Researcher: The antibody Fv covers a patch of helices and an adjoining loop on a histidine kinase from Bacteroidota.

The target sequence is: MSLRGPIISIEDDEDDQYLIGQVIQQLNLPNSLRFFSNGQTALHYLRTTAEQPFLILCDINMPIMNGLELRREINESEYLRTKSIPFVYLTTAANSQLIKEAYDSMVQGFYKKAIDYSGLNQQLKLIVEYWQSCLHPNSQL

The starting design is: VH: QVQLVQSGAEVKKPGASVKVSCKAFGYTFTEYIMHWVRQAPGQGLEWVGWINPNIGATNYAQKFQGRVTMTRDTSISTAYMELSRLRSDDTAVYYCARIGESHYGLGIWGQGTMVTVSS VL: DIQMTQSPSSVSASVGDRVTIACRASESISEFLNWYQQRPGKAPQLLIYAANKLESGVPSRFSGSGSGTDFTLTINSLQPEDFATYYCQQDYKYPETFGGGTKLEIK

In silico complex, binder last:
């Protein structure tokens, strides 16, 4: 995890991508924002990048490779596990079984995506500020 | 202009080691994984491994595990590949290659370094 | 390890011809297949990435197709400068692997 690394948004809905982009821009962060529309292309980027992402925001329901499958692939990769990238679900699909499965996979959070700009702004601000204040393996103490 | 410039040709005896350098120009060295690929005379391409120059993590093809060491010096934007306990069948051109902007394929290649292992 | 099989191993063709080179993976690699051109004495150059995407600066006479296990590089209207060896390569799973190459000779 790097405080200046990119924020990774894995979201197949173009309207939600736009909204997330607007919210992140309004937070005036130094982090770049990278969008992926499915888990397979996101996984390939994660395996091939030398960048150290700050945060992954991942939807569950996506074509080709869904968010649960992506998390499983990350957990099975020693390399990706050692990068210690915070992984948070931000999804419209939420029920007790999905929440249990997500936390069994040791994700760092599960949020039901807000339906409007104001709610999403509040959610993303909370998530980003939390991780900005965290200590991580590359932090100088 | 993005380019990779490698160290010059080497002639070694069996049992020795060789260290090939690859200096990066025209881009942020720590943003892209650096691969190493070799090609024996008249033969195809063989992946040796890669280094993440940001964190120093490496991934080697099993064939080279235990004999190859990849390192980098971020202050001079240079990657290194060292191959130890050389054998005659290690004779090859060794390329450094950077992952492409798309993160698919190897888009930028060094000129290659010929390593000759002969007794 | 994922084995990459290229065919044919060599082909002779005339300027203006259409040439097709095949690459087969031993297991599905989705679209994670790249094509390289290597001229004699030179480093390889990326032509096609992600099965069908043209690298910047590569002439439009080159095209790629396929997904899963079967892939094709096509050169339309062959030119004298296309004399080279062509390699496919998968970057789906480690270790990354290359095909054996296809040498294209101009008649």
């Amino acid at each position: 995890m790097s405080l200046r690394g990119p924020i990774i948004s894995i979201e197949d809905d173009e309207d939600d991508q736009y909204l997330i982009g607007q919210v992140i821009q309004q937070l005036n962060l130094p982090n770049s924002l990278r969008f992926f529309s499915n888990g397979q292309t996101a996984l390939h980027y994660l395996r091939t990048t030398a960048e150290q992402p700050f945060l992954i925001l991942c939807d569950i329901n996506m074509p080709i490779m869904n968010g649960l499958e992506l998390r499983r692939e990350i957990n099975e990769s020693e390399y990706l596990r050692t990068k210690s990238i915070p992984f948070v679900y931000l999804t419209t699909a939420a029920n007790s079984q999905l929440i249990k499965e997500a936390y069994d996979s040791m994700v760092q959070g599960f949020y039901k995506k807000a339906i409007d700009y104001s709610g999403l702004n509040q959610q993303l601000k909370l998530i980003v500020e939390y991780w900005q204040s965290c200590l991580h393996p590359n932090s100088q103490l | 202009q993005v380019q990779l410039v490698q160290s010059g040709a080497e002639v070694k005896k069996p049992g020795a080691s060789v260290k090939v350098s690859c200096k990066a120009f025209g881009y942020t060295f720590t943003e892209y994984i650096m691969h190493w690929v070799r090609q024996a005379p008249g033969q195809g391409l063989e992946w040796v491994g890669w280094i993440n120059p940001n964190i120093g993590a490496t991934n080697y093809a099993q064939k080279f595990q235990g004999r190859v060491t990849m390192t980098r010096d971020t202050s001079i934007s240079t990657a290194y590949m060292e191959l130890s306990r050389l054998r005659s069948d290690d004779t090859a051109v060794y390329y450094c290659a950077r992952i492409g902007e798309s993160h698919y394929g190897l888009g930028i290649w060094g000129q290659g370094t010929m390593v000759t292992v002969s007794s | 390890d994922i084995q990459m099989t290229q065919s044919p191993s060599s082909v002779s063709a005339s300027v203006g011809d259409r040439v097709t080179i095949a690459c087969r993976a031993s297991e599905s690699i989705s679209e994670f297949l790249n094509w390289y051109q290597q001229r004699p004495g030179k480093a390889p150059q990326l032509l096609i990435y992600a099965a069908n995407k043209l690298e910047s600066g590569v002439p439009s006479r080159f095209s790629g197709s396929g997904s899963g296990t079967d892939f094709t590089l096509t050169i339309n209207s062959l030119q004298p400068e296309d004399f080279a060896t062509y390699y496919c390569q998968q970057d789906y799973k480690y270790p990354e692997t290359f095909g054996g190459g296809t040498k294209l000779e101009i008649k």

Modeller: All structures and binding outcomes here are computed, not measured. Numbering is sequential along each chain. H: and L: mark the antibody's heavy and light chains, and target residues have no prefix. Each trial is compared with the template, the best design so far.

Researcher: Is isoleucine in place of L:Glu31 worth making?

Modeller: Probably, yes. A gain in binding is predicted, and the mutation joins the template. This CDR-L1 glutamate only grazes target Gln40, and isoleucine has no lasting contact, so contacts don't explain the gain. Removing a charge at the rim may help.

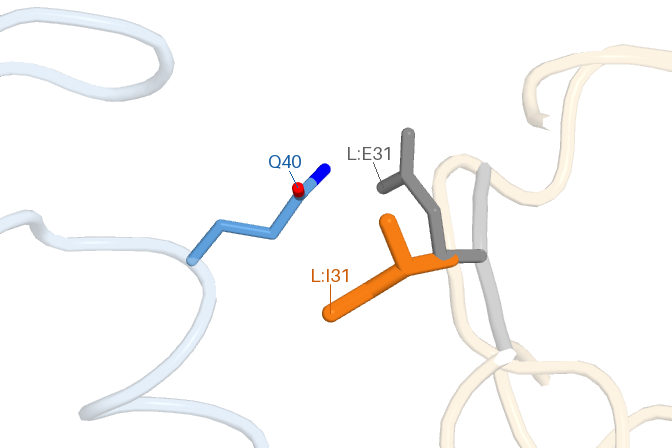
Isoleucine (orange) in place of L:Glu31 (gray), with target Gln40 (blue). Throughout, dashed lines are the polar contacts of just the one model drawn; only those that persist from model to model count as bonds in the text.

Researcher: Compare the template with a variant carrying arginine in place of both H:Tyr32 and H:Tyr104. Which binds more tightly?

Modeller: The template, by a large predicted margin. H:Tyr32 in CDR-H1 brushes Ala50, while H:Tyr104 in CDR-H3 rests against His44. The variant cannot be placed reliably on the target. Losing the ring beside His44 may matter more, but the mutations aren't separated.

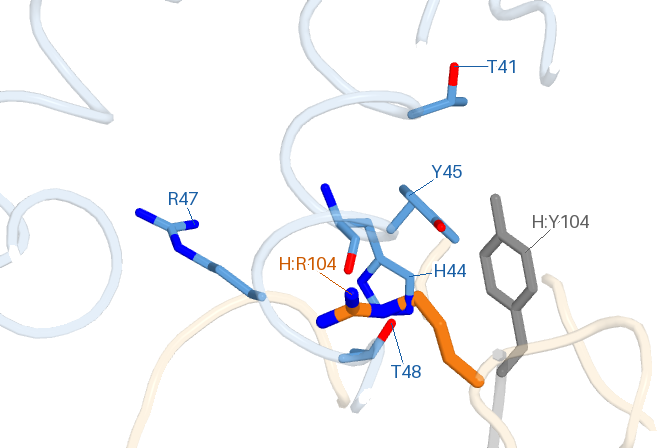
Arginine in place of H:Tyr104, overlaid on the template's pose, with target His44, Tyr45 and Arg47.

Researcher: True or false: glycine in place of H:His103 would outperform the template.

Modeller: False; it is predicted to bind far worse. This CDR-H3 histidine lies against Tyr45 and Thr49, and its backbone hydrogen-bonds to His44. With glycine, no dependable pose emerges. Deleting the ring probably removes packing and loosens the loop.

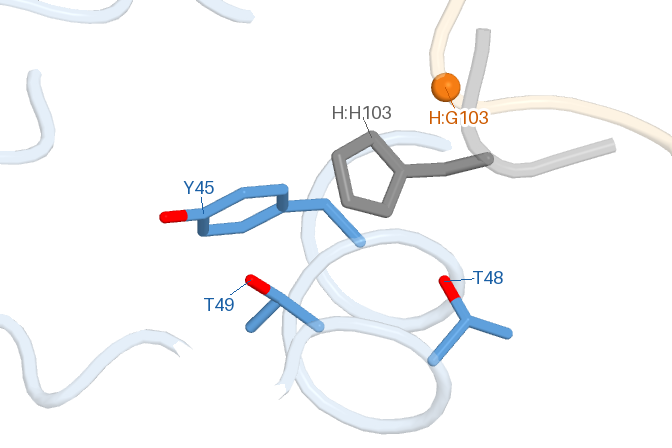
Glycine in place of H:His103, with target Tyr45, Thr48 and Thr49.

Researcher: Which way does affinity shift with phenylalanine in place of H:Tyr104 and asparagine in place of L:Asp91?

Modeller: Downward; a large drop is predicted. Both positions still touch His44, and L:Asn91 in CDR-L3 keeps the backbone hydrogen bond to it. The H:His103 backbone gains a bond to Thr48, while L:Tyr94 loses one to the Arg47 backbone. The missing hydroxyl, the missing charge or both could be responsible.

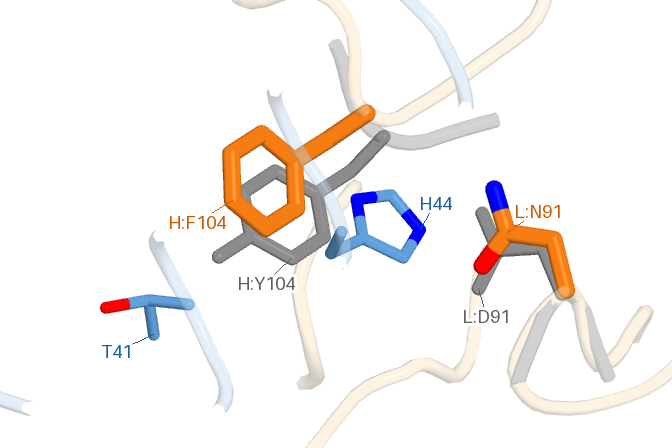
Phenylalanine in place of H:Tyr104 and asparagine in place of L:Asp91, with target Thr41 and His44.

Researcher: How about aspartate in place of H:Asn52, with serine in place of H:Gly100? Worth it?

Modeller: Probably, yes. Binding is predicted to improve, and both enter the template. In CDR-H2, aspartate keeps asparagine's contact with Ala50 and hydrogen bond to Tyr79. It now also packs against Tyr79, as does H:Ile55. A carboxylate may accept that tyrosine's hydrogen bond better. Neither glycine nor serine steadily touches the target, but serine could stiffen CDR-H3, so the credit stays unassigned.

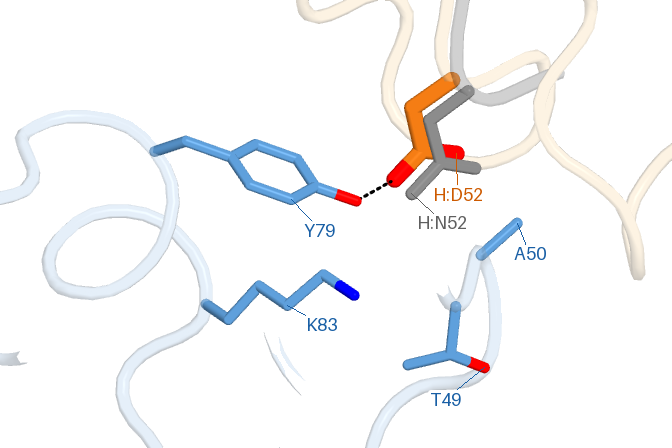
Aspartate in place of H:Asn52, with target Ala50, Tyr79 and Lys83.

Researcher: Which binds more tightly, the template or a variant with histidine in place of L:Asp91?

Modeller: The template is predicted to, by far. Aspartate sits against His44 and bonds to it through its own backbone, whereas the variant has no trustworthy pose. A bulkier ring lacking negative charge may be a poor neighbour for His44.

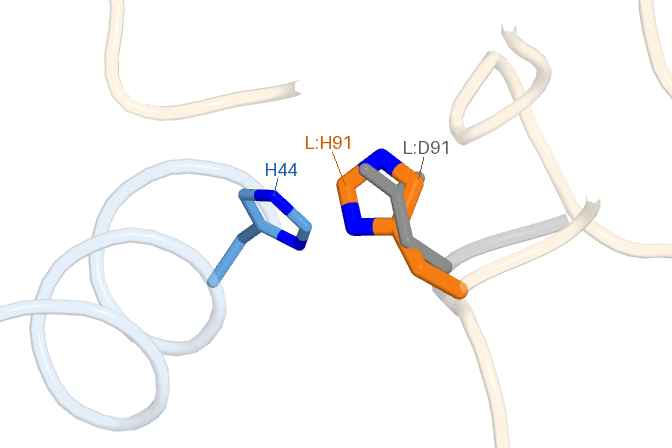
Histidine in place of L:Asp91, overlaid on the template's pose, with target His44.

Researcher: True or false: leucine in place of H:Tyr104 would beat the template.

Modeller: False; its modelled binding is much weaker. Leucine still meets His44, and L:Asp91 gains a hydrogen bond there. However, the H:His103 backbone loses its bond to His44, and H:Asn54 loses its bond to the Ala50 backbone. Tyrosine's flat, hydroxyl-bearing ring may seat the interface in a way branched leucine cannot.

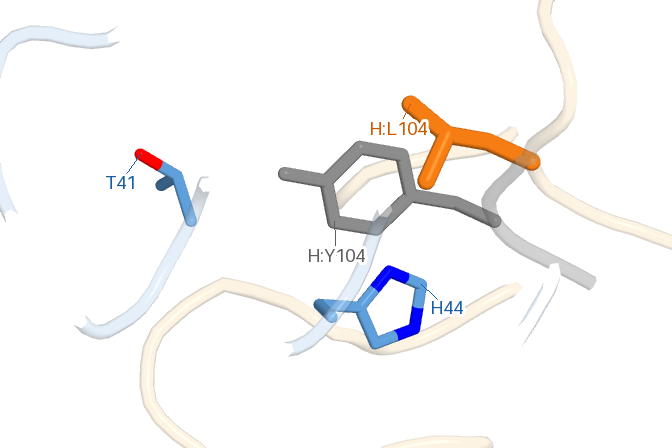
Leucine in place of H:Tyr104, with target Thr41 and His44.

Researcher: Predict how affinity moves with tryptophan in place of H:Asp52.

Modeller: Steeply downward, in the prediction. Aspartate fits against Ala50 and Tyr79, hydrogen-bonding to the latter. Tryptophan leaves the binding arrangement uncertain; it is probably too large, and it cannot accept that bond.

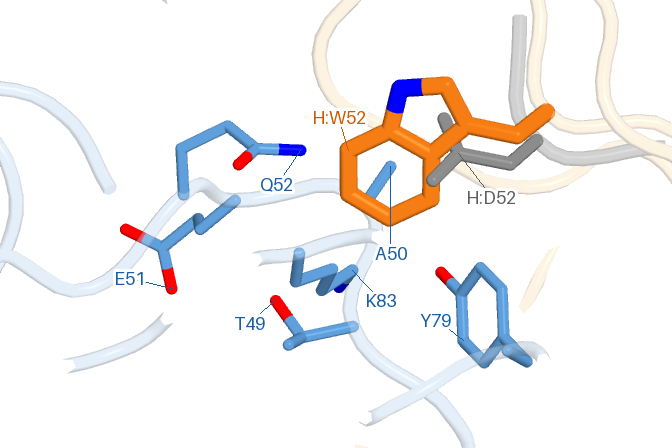
Tryptophan in place of H:Asp52, overlaid on the template's pose, with target Ala50 and Tyr79.

Researcher: Is arginine in place of both L:Phe32 and L:Asp91 worthwhile?

Modeller: Probably not; binding is predicted to fall sharply. Both original residues touch His44, and L:Phe32 in CDR-L1 also covers Gln40. The variant finds no convincing pose. Two long, positive side chains may crowd His44, though neither can be blamed alone.

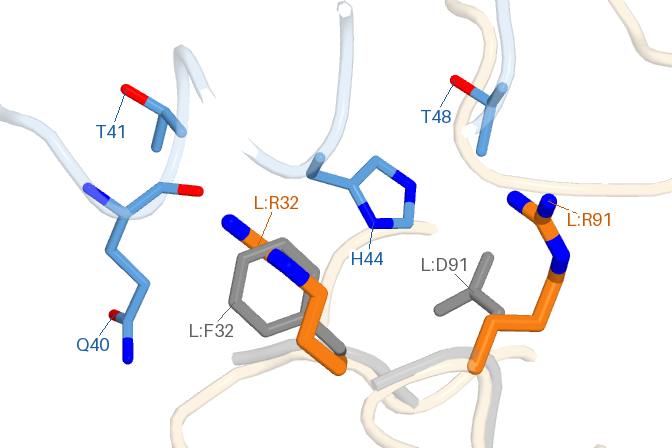
Arginine in place of L:Phe32 and L:Asp91, overlaid on the template's pose, with target Gln40 and His44.

Researcher: Compare threonine in place of L:Phe32 with the template. Which holds the target more tightly?

Modeller: Neither; their predicted binding is about equal, so the template stays. Phenylalanine's packing against Gln40 and His44 shrinks to a faint touch on His44, which suggests this ring contributes less than its contacts imply.

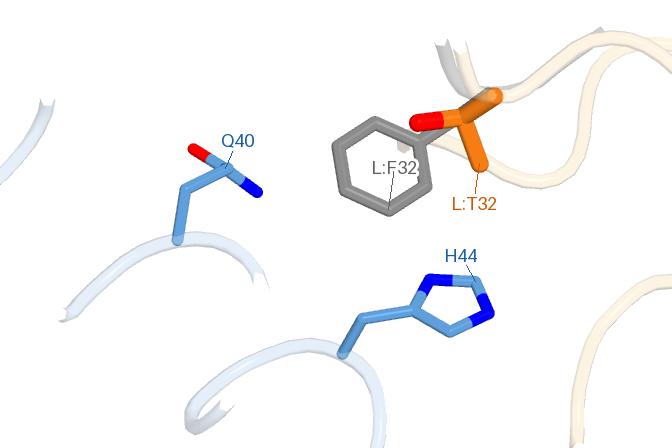
Threonine in place of L:Phe32, with target Gln40 and His44.

Researcher: True or false: histidine in place of H:Tyr32 would bind better than the template.

Modeller: False; a near tie is expected, and the template is unchanged. Either ring only skims Ala50, so there seems little to gain or lose.

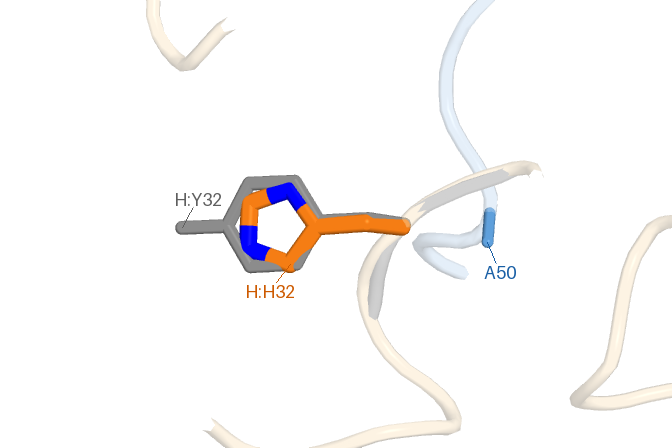
Histidine in place of H:Tyr32, with target Ala50.

Researcher: In which direction does methionine in place of H:Ile33 move affinity?

Modeller: Upward; affinity is predicted to rise, and methionine is carried forward. This CDR-H1 isoleucine contacts Thr48, Thr49, Ala50 and Tyr79. Methionine keeps all but Ala50, and H:Asn54 loses its bond to the Ala50 backbone. Those losses don't explain the gain, though a flexible, unbranched side chain may fit the threonines and Tyr79 more snugly.

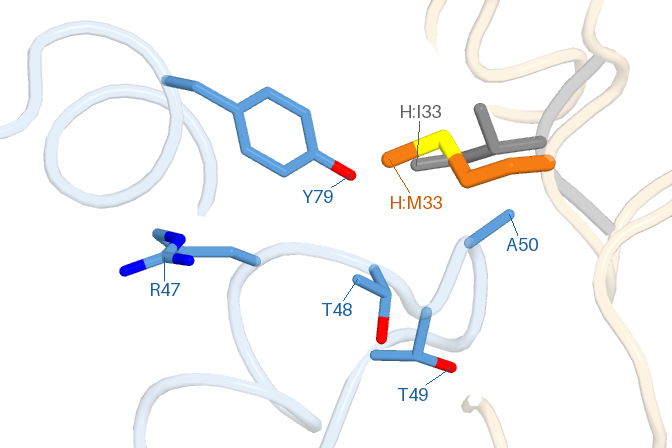
Methionine in place of H:Ile33, with target Thr48, Thr49, Ala50 and Tyr79.

Researcher: Would serine in place of H:Met33 be worth it?

Modeller: Probably not; a large loss of binding is predicted. Serine trades packing against Thr48, Thr49 and Tyr79 for a hydrogen bond to the Thr48 backbone. Elsewhere, contacts form with Glu51, Thr41 and His44, but the backbone bonds from H:His103 to His44 and L:Tyr92 to Arg47 disappear. Nonpolar bulk appears to matter more here than a hydrogen bond.

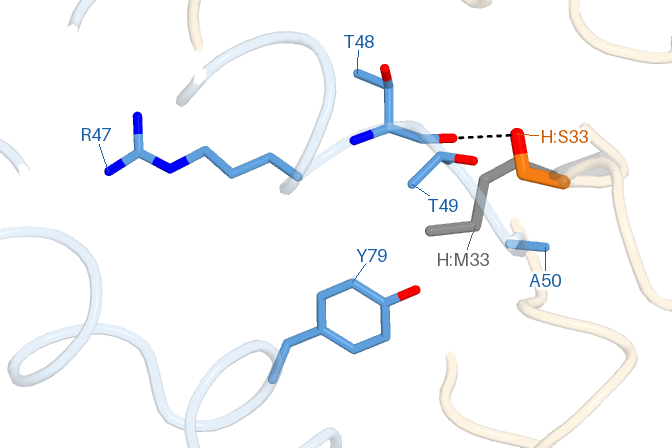
Serine in place of H:Met33, with target Thr48, Thr49 and Tyr79.

Researcher: Set isoleucine in place of H:Thr30 against the template. Which is tighter?

Modeller: Neither; they look equivalent in the predictions, and threonine stays. This CDR-H1 residue grazes Ala50, and isoleucine adds only a glancing contact with target Met1, apparently too slight to matter.

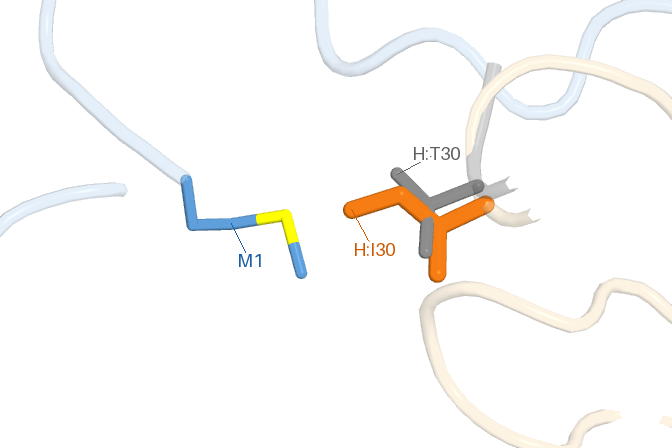
Isoleucine in place of H:Thr30, with target Met1.

Researcher: True or false: tyrosine in place of H:His103 would outperform the template.

Modeller: False; the two are predicted to roughly tie, so histidine remains. Tyrosine preserves the packing against Tyr45 and Thr49 and the backbone bond to His44. Its added hydrogen bond to Glu51 brings no evident benefit, perhaps because water competes for that glutamate.

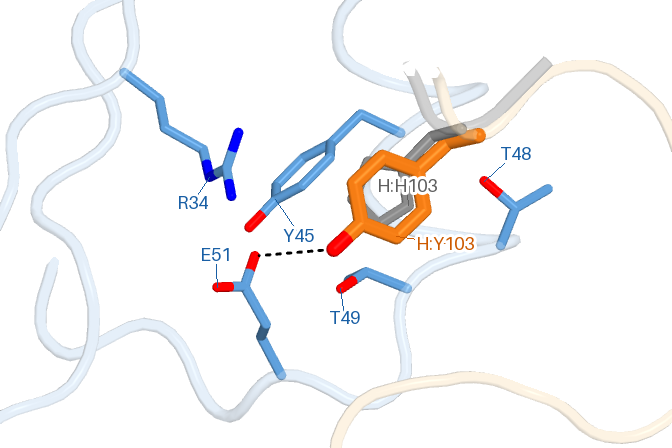
Tyrosine in place of H:His103, with target Tyr45, Thr49 and Glu51.

Researcher: Which design is best overall?

Modeller: The one carrying L:Ile31, H:Asp52, H:Ser100 and H:Met33. It is predicted to bind far better than the start, with a confidently modelled interface.

Its sequence is: VH: QVQLVQSGAEVKKPGASVKVSCKAFGYTFTEYMMHWVRQAPGQGLEWVGWIDPNIGATNYAQKFQGRVTMTRDTSISTAYMELSRLRSDDTAVYYCARISESHYGLGIWGQGTMVTVSS VL: DIQMTQSPSSVSASVGDRVTIACRASESISIFLNWYQQRPGKAPQLLIYAANKLESGVPSRFSGSGSGTDFTLTINSLQPEDFATYYCQQDYKYPETFGGGTKLEIK

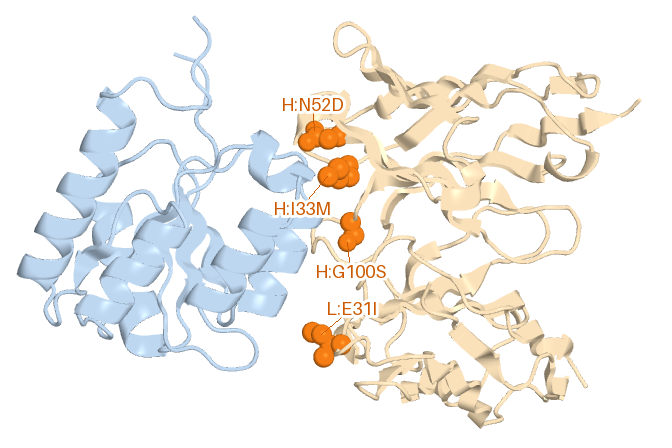
The final complex, with the target pale blue, the binder pale orange and side chains that differ from the start as orange spheres.

Researcher: What does this target want from a binder?

Modeller: Around target His44, the predictions favor tyrosine at H:104 and aspartate at L:91, with a ring at H:103, histidine or tyrosine, against Tyr45 and Thr49. Around Tyr79, they favor a small hydrogen-bond acceptor at H:52, the best design having aspartate there together with H:Ser100. They also favor a nonpolar side chain at H:33 reaching Thr48 and Thr49, with methionine ahead of isoleucine.

At the rim, isoleucine is preferred to glutamate at L:31, while H:30, H:32 and L:32 tolerate the single mutations tried. The predictions argue against bulky residues at H:52 or L:91, tiny ones at H:33 or H:103, and leucine at H:104. Even conservative changes at H:104 and L:91, made together, are expected to weaken binding greatly.